Nanobody designs against a Clostridia TIGR04540 family protein

The target is a TIGR04540 family protein from Clostridia.

Target sequence: MRKVYKNPKELATCLKDLVDLYLDDLMTYEKLEEKVSKIVEANKNSIYKNEVINTKLANVLGDLRIDVINKIVKEKN

Starting nanobody, numbered sequentially along the chain: EVQLLESGGGLVQPGGSLRLSCAASGFHVRFFRMSWVRQAPGKGPEWVSAIDVRTGNTDYADSVKGRFTISRDNSKNTLYLQMNSLRAEDTAVYYCAKHRHSSPGIPAYRGQGTLVTVSS

Structure prediction before any mutation:
């Protein structure tokens, strides 16, 4: 799994697939938090605009996965 | 790991009320469809109520509509079932259940249960 993504759709798909593993009980929350935190740290400016997940990623992720990602990021801060 | 711990059961007279709690750990109840299922002695499991992910939309078995209310408190990571106007036929072990995103109609986990006995 790459840490830095230049293609927004690939970044969104990576995050979507990780969150789906958690939502389907294939990954613990702790493990999800670890993986998502690393990807967000490496791609922060591609993911967030003014502390909101940008529209290109949001369209792929959907509201539920955005809420999960935002909770992880908020807990880190 | 996913853990669910039901509590609040007990002996109550017909017409009485109880509030069941389900303390969850290993996941956040906000992100999952959650439900209550009950099993009367010698009978198969019966779905009672569910609360949907994010929206909080609720659904109930016909036998409990208007008497039972499912809710959750995301800050306490806890699911509740308020049971009013209890009847003898509500006697059962009550289980809270967590559903998977990909299979929302089938419970993936349940707790140990809490016994509710409705008797004079």
């Amino acid at each position: 799994m790459r840490k830095v993504y230049k293609n927004p759709k690939e970044l969104a798909t990576c995050l979507k697939d990780l969150v789906d593993l958690y939502l389907d009980d294939l990954m613990t929350y702790e493990k999800l938090e670890e993986k998502v935190s690393k990807i967000v740290e490496a791609n922060k400016n591609s993911i967030y605009k003014n502390e909101v997940i940008n529209t290109k990623l949001a369209n792929v992720l959907g509201d539920l996965r955005i809420d999960v990602i935002n909770k992880i990021v908020k807990e880190k801060n | 790991e996913v853990q669910l711990l039901e509590s609040g059961g007990g002996l109550v007279q017909p017409g009485g009320s109880l509030r069941l709690s389900c303390a969850a750990s290993g996941f956040h109840v906000r992100f999952f469809r959650m439900s209550w299922v009950r099993q009367a002695p010698g009978k198969g499991p019966e779905w009672v109520s569910a609360i949907d992910v994010r929206t909080g939309n609720t659904d109930y078995a016909d036998s409990v509509k208007g008497r039972f209310t499912i809710s959750r408190d995301n800050s306490k990571n806890t699911l509740y079932l308020q049971m009013n106007s209890l009847r003898a036929e509500d006697t059962a072990v009550y289980y809270c259940a967590k559903h998977r995103h990909s299979s929302p109609g089938i419970p993936a986990y349940r707790g140990q249960g809490t016994l509710v006995t409705v008797s004079s």

All structures and binding outcomes here are predictions from computer-generated interfaces, not measurements.

1. The first design changes K to Y at position 98, in the binder's CDR3, where K98 forms a salt bridge with target D25. Its predicted affinity is far lower than that of the running best, the starting nanobody. The variant has no reliable modelled pose. Tyrosine cannot supply a positive charge, so losing the pairing with D25 is a likely cause.

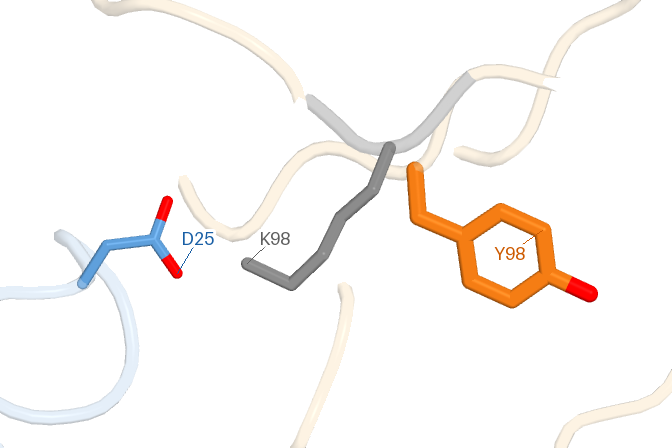
K to Y at position 98 is overlaid on the earlier design's pose beside target D25, with the old side chain gray, the new one orange and the target residue blue. Only one of the repeated predictions is pictured each time, with dashes for its possible hydrogen bonds; the text counts only contacts that most of the models share.

2. This design changes G to Y at position 26, a CDR1 site with no steady target contact. In the predictions it roughly matches the running best, so the glycine stays. Y26 finds no lasting partner either, which suggests that the added ring has little to work with here.

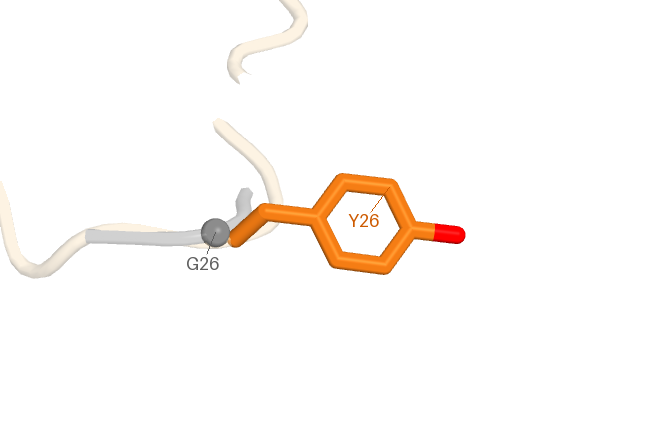
G to Y at position 26 is shown, with no target residue near enough to draw.

3. The edit is F to P at position 27, in CDR1, where the phenylalanine only grazes target Y22. It is worth a look because it greatly impairs predicted binding, and it is not kept. No convincing complex emerges. So light a contact hardly explains the loss; F27 may instead support the shape of the loop, which proline could disturb by removing the ring and restricting the backbone.

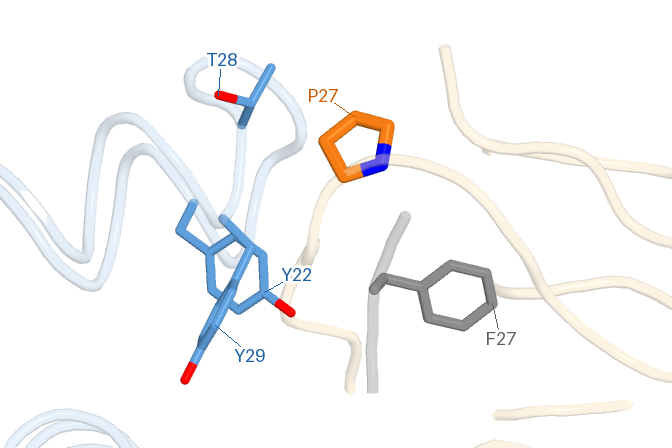
F to P at position 27 is overlaid on the earlier design's pose, with target Y22, T28 and Y29.

4. This design combines F to I at position 32 with H to T at position 101. F32, in CDR1, rests against target Y22 and L23. H101, in CDR3, also touches L23, and its backbone hydrogen bonds to the L23 backbone and to target D24. Predicted affinity is far below the running best, and neither edit is kept. The pose is uncertain. Both edits replace a ring with a smaller, branched side chain and may loosen the packing around L23, but this design cannot separate their effects.

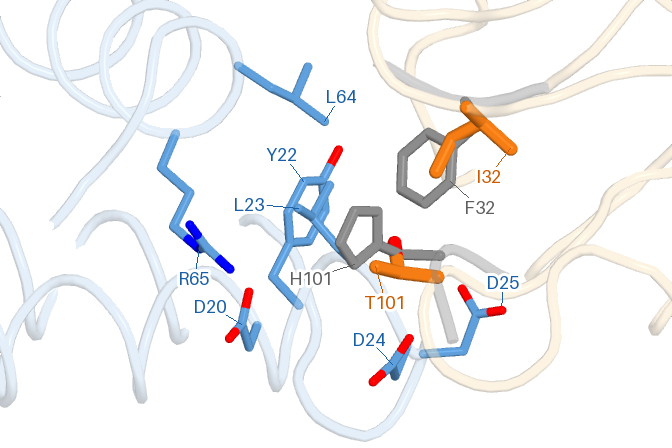
F to I at position 32 and H to T at position 101 appear with target D20, Y22, L23, D24, D25, L64 and R65.

5. The edit is F to Y at position 32, adding a hydroxyl to the ring that lies against target Y22 and L23. The design is predicted to underperform the running best and is set aside. It yields no dependable pose. One possibility is that the hydroxyl lacks room or a hydrogen-bond partner on this largely nonpolar patch.

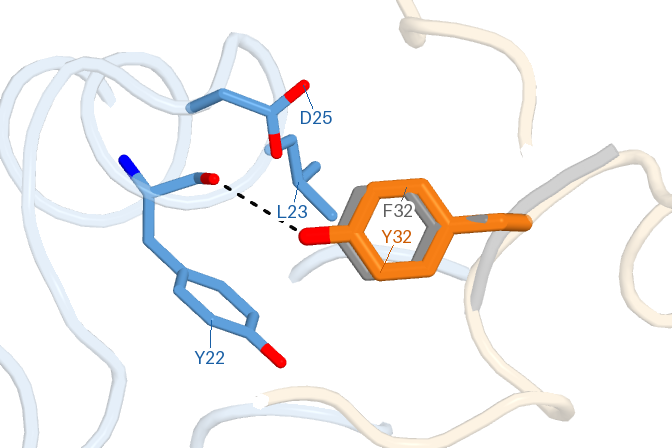
F to Y at position 32 appears with target Y22, L23 and D25.

6. This design changes K to N at position 98, the lysine paired with target D25. The edit is informative because it sharply weakens predicted binding, so K98 stays. The binder cannot be placed with confidence. Neither a small neutral amide nor a large aromatic replaces the lysine, which points to a need for its charge, perhaps together with its reach.

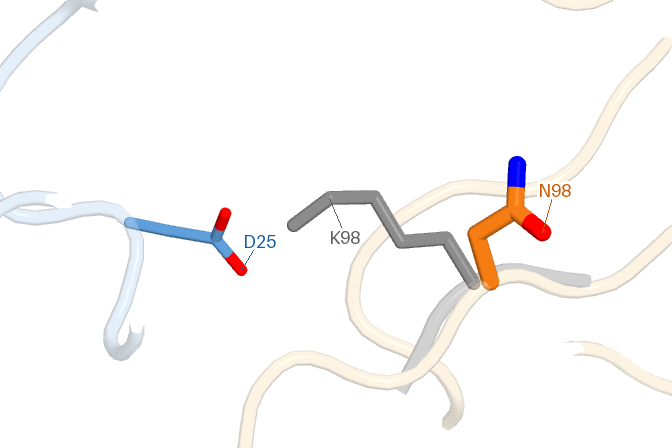
K to N at position 98 is overlaid on the earlier design's pose beside target D25.

7. The edit is H to Y at position 101, where the histidine touches target L23 and uses its backbone to bond with L23 and D24. Predicted affinity is higher, and this design becomes the running best. Y101 preserves those interactions and also reaches target L64. The larger ring may help by covering more of the leucine surface while the backbone stays anchored.

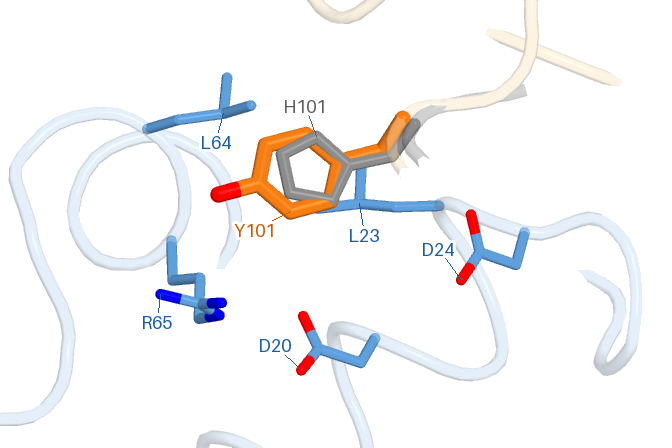
H to Y at position 101 appears with target D20, L23, D24, L64 and R65.

8. This design changes F to V at position 31, in CDR1, where the ring lies along a target helix against L64, D67, V68 and K71. It underperforms the running best in the predictions, and F31 stays. There is no trustworthy pose from which to read new contacts. Valine is still hydrophobic, but is probably too short to span the same stretch of helix.

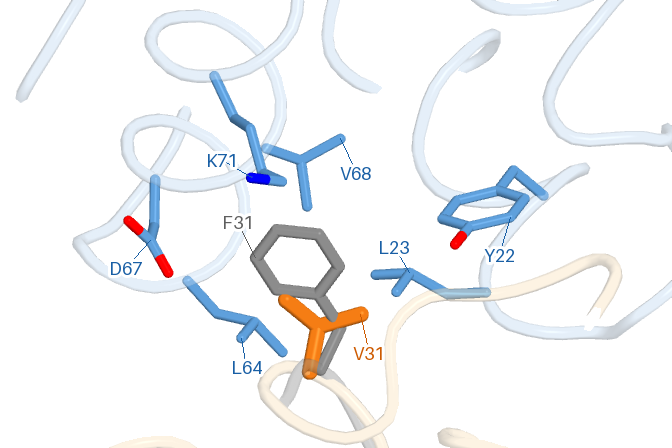
F to V at position 31 appears with target Y22, L23, L64, D67, V68 and K71.

9. The edit is R to E at position 30, in CDR1. R30 forms a salt bridge with target D67 in the starting model, but in the running best it sits near the like charge of target K71. The reversal is worth a look because it improves predicted binding, giving a new running best. E30 forms a salt bridge with K71, so the likely gain comes from turning a repulsion into an attraction.

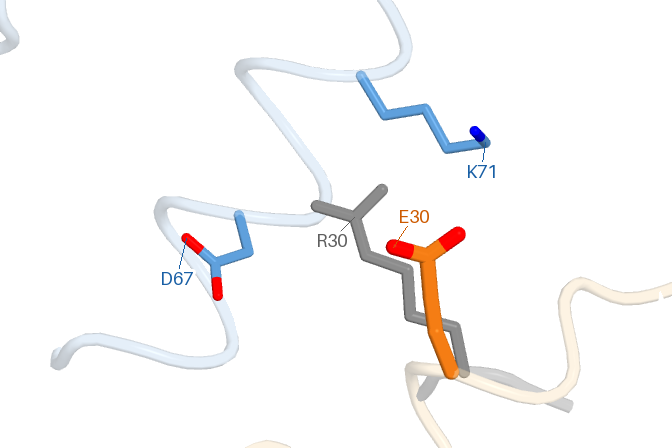
R to E at position 30 appears with target D67 and K71.

10. This design changes G to Y at position 105, a CDR3 residue without a lasting target contact. Predicted affinity is similar to the running best, and the edit is not carried forward. Y105 also makes no consistent contact, so the position seems to tolerate bulk without profiting from it.

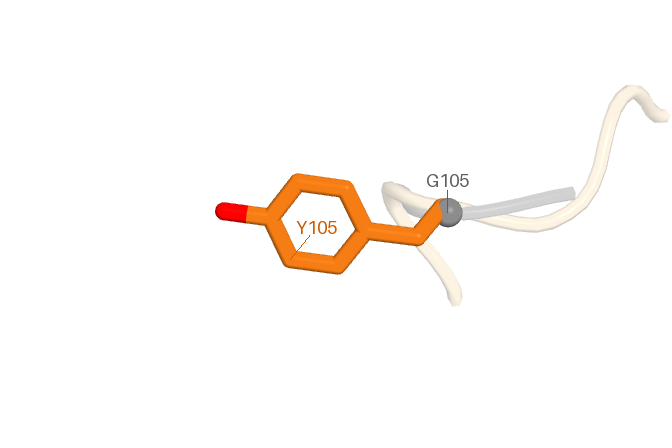
G to Y at position 105 is shown, with no target residue near enough to draw.

11. The edit is F to L at position 32, whose ring contacts target Y22 and L23. The design is predicted to fall far short of the running best and is dropped. L32 still meets L23 but no longer packs against Y22. Hydrophobicity alone seems insufficient, and a flat aromatic ring is probably needed to engage both residues.

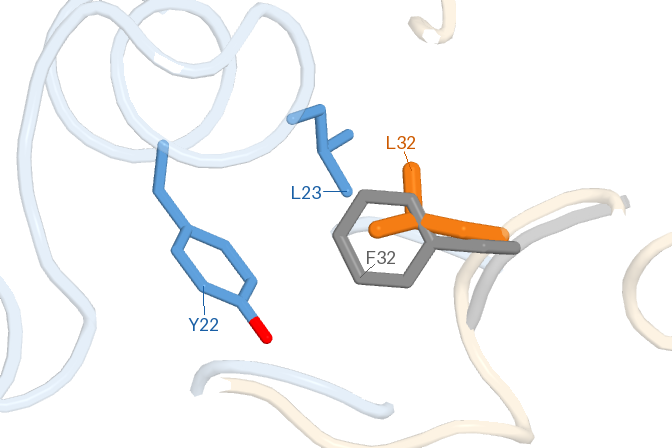
F to L at position 32 appears with target Y22 and L23.

12. This design changes F to I at position 32, now as a lone edit to the ring beside target Y22 and L23. It merits attention because it severely impairs predicted binding, so F32 stays. Like leucine, I32 keeps only the L23 contact. Elsewhere, binder Y101 gains a hydrogen bond to target R65, while binder R100 stops packing against target D25. The loss shared by both aliphatic variants is Y22, which strengthens the inference that this contact matters.

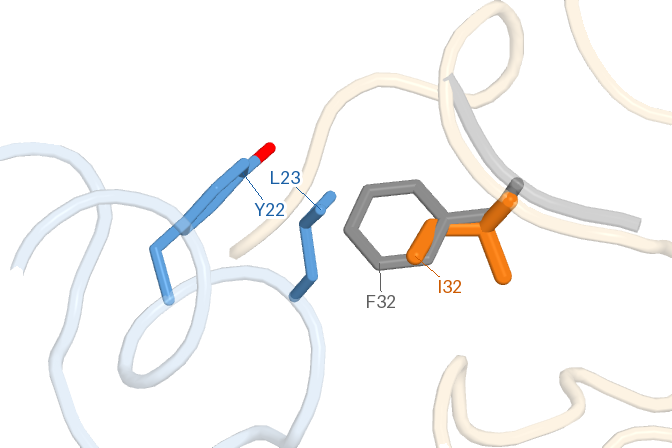
F to I at position 32 appears with target Y22 and L23.

13. The edit is V to I at position 53, in CDR2, where the valine touches target L64. Expected affinity is lower than for the running best, which stands. I53 touches the same leucine, so the contacts do not explain the decline. The extra carbon may simply be awkward to accommodate.

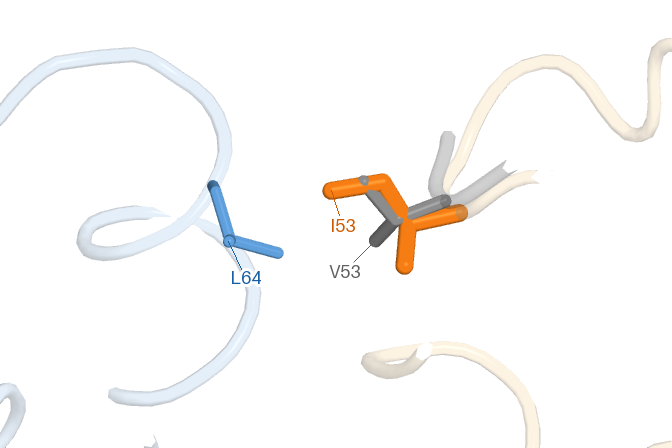
V to I at position 53 appears with target L64.

14. This design changes S to T at position 102, in CDR3, where the serine hydrogen bonds to target D24 through both backbone and side chain. It trails the running best in predicted binding and is not kept. T102 retains those bonds and adds packing against D24. However, binder R100 loses its hydrogen bond to the D24 backbone, and the backbone of binder Y101 loses its bond to D24. The added methyl may shift the loop enough to cost its neighbours more than it gains.

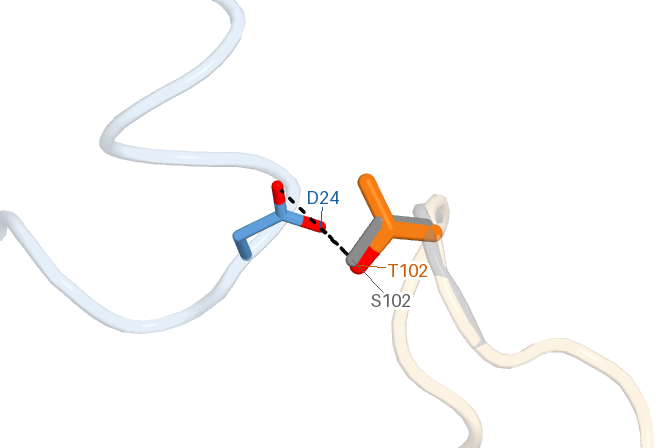
S to T at position 102 appears with target D24.

15. This design combines V to A at position 53 with S to R at position 103. V53 touches target L64, while S103, in CDR3, has no steady partner. The pair is worth a look because it improves predicted binding, and both edits pass into the running best. Neither new residue holds a contact with the target, and binder R100 no longer packs against target D25, so the contacts do not account for the gain. Less bulk at 53 or more positive charge near an acidic surface might help, but neither edit can be credited separately.

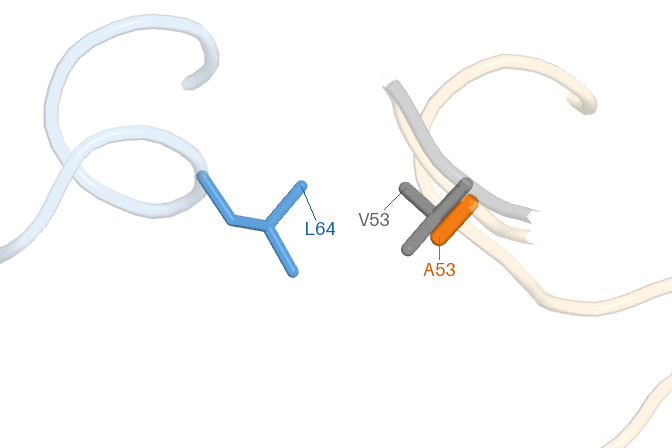
V to A at position 53 appears with target L64.

16. The edit is Y to H at position 101, restoring the starting residue. Y101 lies against target L23 and L64, with backbone hydrogen bonds to L23 and D24. Predicted affinity is about level with the running best, which keeps Y101. H101 gives up L64 and retains the rest. The advantage of tyrosine in design 7 may therefore depend on the surrounding sequence, which has since changed, and its L64 contact appears dispensable here.

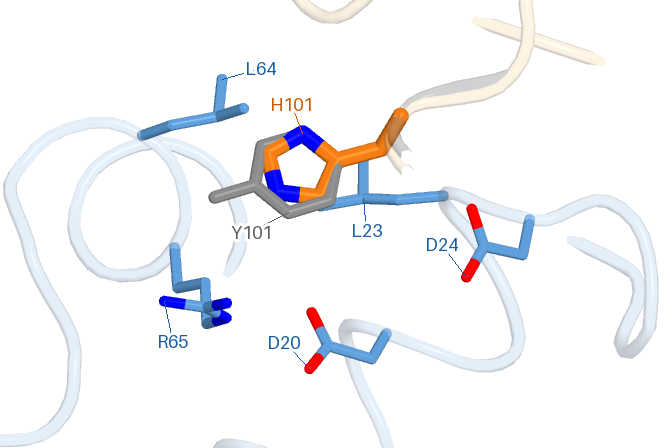
Y to H at position 101 appears with target D20, L23, D24, L64 and R65.

17. This design changes S to H at position 102, the serine whose backbone and hydroxyl bond to target D24. It is predicted to roughly match the running best, so S102 stays. H102 maintains the hydrogen bonding and adds packing against target D20 and D24, with no evident benefit. Since a larger residue fits, threonine's difficulty probably comes from branching next to the backbone rather than from size.

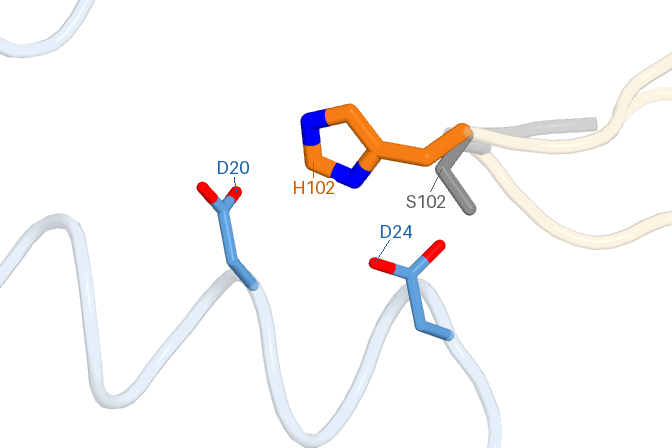
S to H at position 102 appears with target D20 and D24.

18. The edit is F to Y at position 31, the ring that covers target L64, D67, V68 and K71. It deserves notice because it greatly weakens predicted binding, and it is discarded. Modelling gives no reliable placement for the binder. With only a hydroxyl added, a plausible reading is that the site is too snug or too nonpolar to accept it.

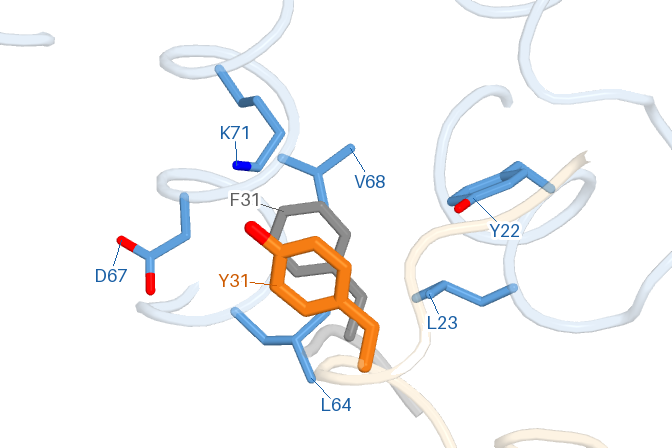
F to Y at position 31 appears with target Y22, L23, L64, D67, V68 and K71.

19. This design changes F to T at position 31, again replacing the ring against target L64, D67, V68 and K71. Predicted affinity is lower, and the running best is unchanged. T31 only brushes target Y22, L23, L64 and V68. Binder H28 gains a hydrogen bond to target E75, and binder E30 and R100 gain packing against target K71 and D25, respectively. Meanwhile, the backbone hydrogen bonds from binder H28 to target Y22 and from binder Y101 to target D24 disappear. As with valine, the small side chain probably leaves the site underfilled, and the rearrangement does not appear to compensate.

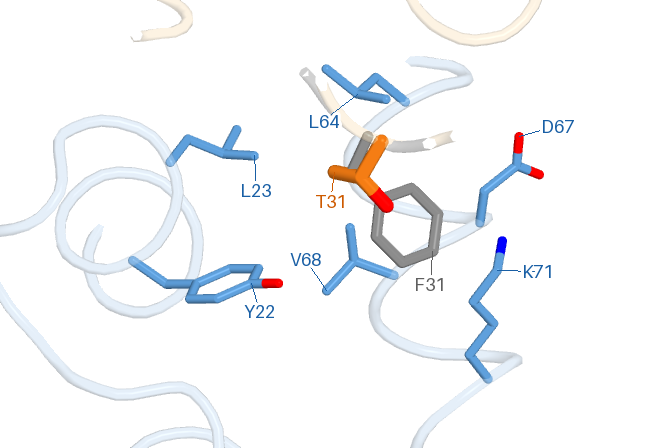
F to T at position 31 appears with target Y22, L23, L64, D67, V68 and K71.

The overall best is design 15, which carries R to E at position 30, V to A at position 53, H to Y at position 101 and S to R at position 103. Its predicted binding is far better than that of the starting nanobody, and its interface is modelled with confidence.

Final sequence: EVQLLESGGGLVQPGGSLRLSCAASGFHVEFFRMSWVRQAPGKGPEWVSAIDARTGNTDYADSVKGRFTISRDNSKNTLYLQMNSLRAEDTAVYYCAKHRYSRPGIPAYRGQGTLVTVSS

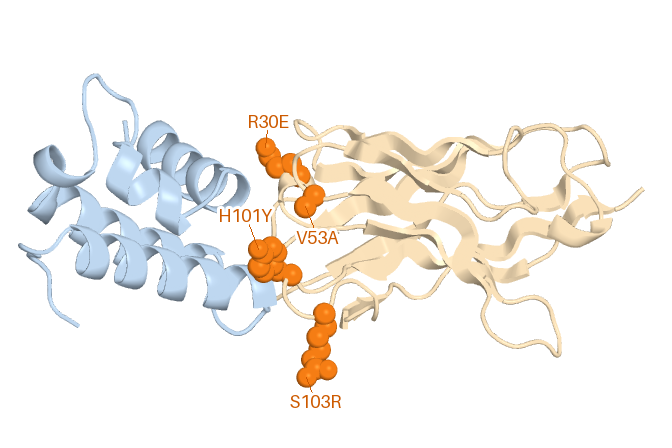
The whole final complex shows the target in pale blue and the binder in pale orange, with side chains that differ from the start as orange spheres.

Against this target, the predictions favor a binder that combines closely fitted aromatic rings with locally matched charges. Binder positions 31 and 32 both prefer phenylalanine, the first along the target helix from L64 to K71 and the second against target Y22 and L23. Position 98 favors lysine opposite target D25, whereas position 30 does better with glutamate than arginine beside target K71.

In CDR3, the favored arrangement keeps binder positions 100 to 102 hydrogen bonded around target L23 and D24. Tyrosine or histidine serves at 101 in the final sequence, and serine or histidine at 102. Other modelled contacts are untested by edits: binder H28 with target Y22, Y29 and K71, binder R54 with target D63, L64 and D67, and binder R100 and Y109 with target D25. Binder A53 and R103 are supported only as a pair.

The predictions argue against smaller side chains or an added hydroxyl at binder positions 31 and 32, neutral replacements at 98, proline at 27, isoleucine at 53 and threonine at 102. Tyrosine at 26 or 105, where it finds no steady partner on the target, offers no predicted gain.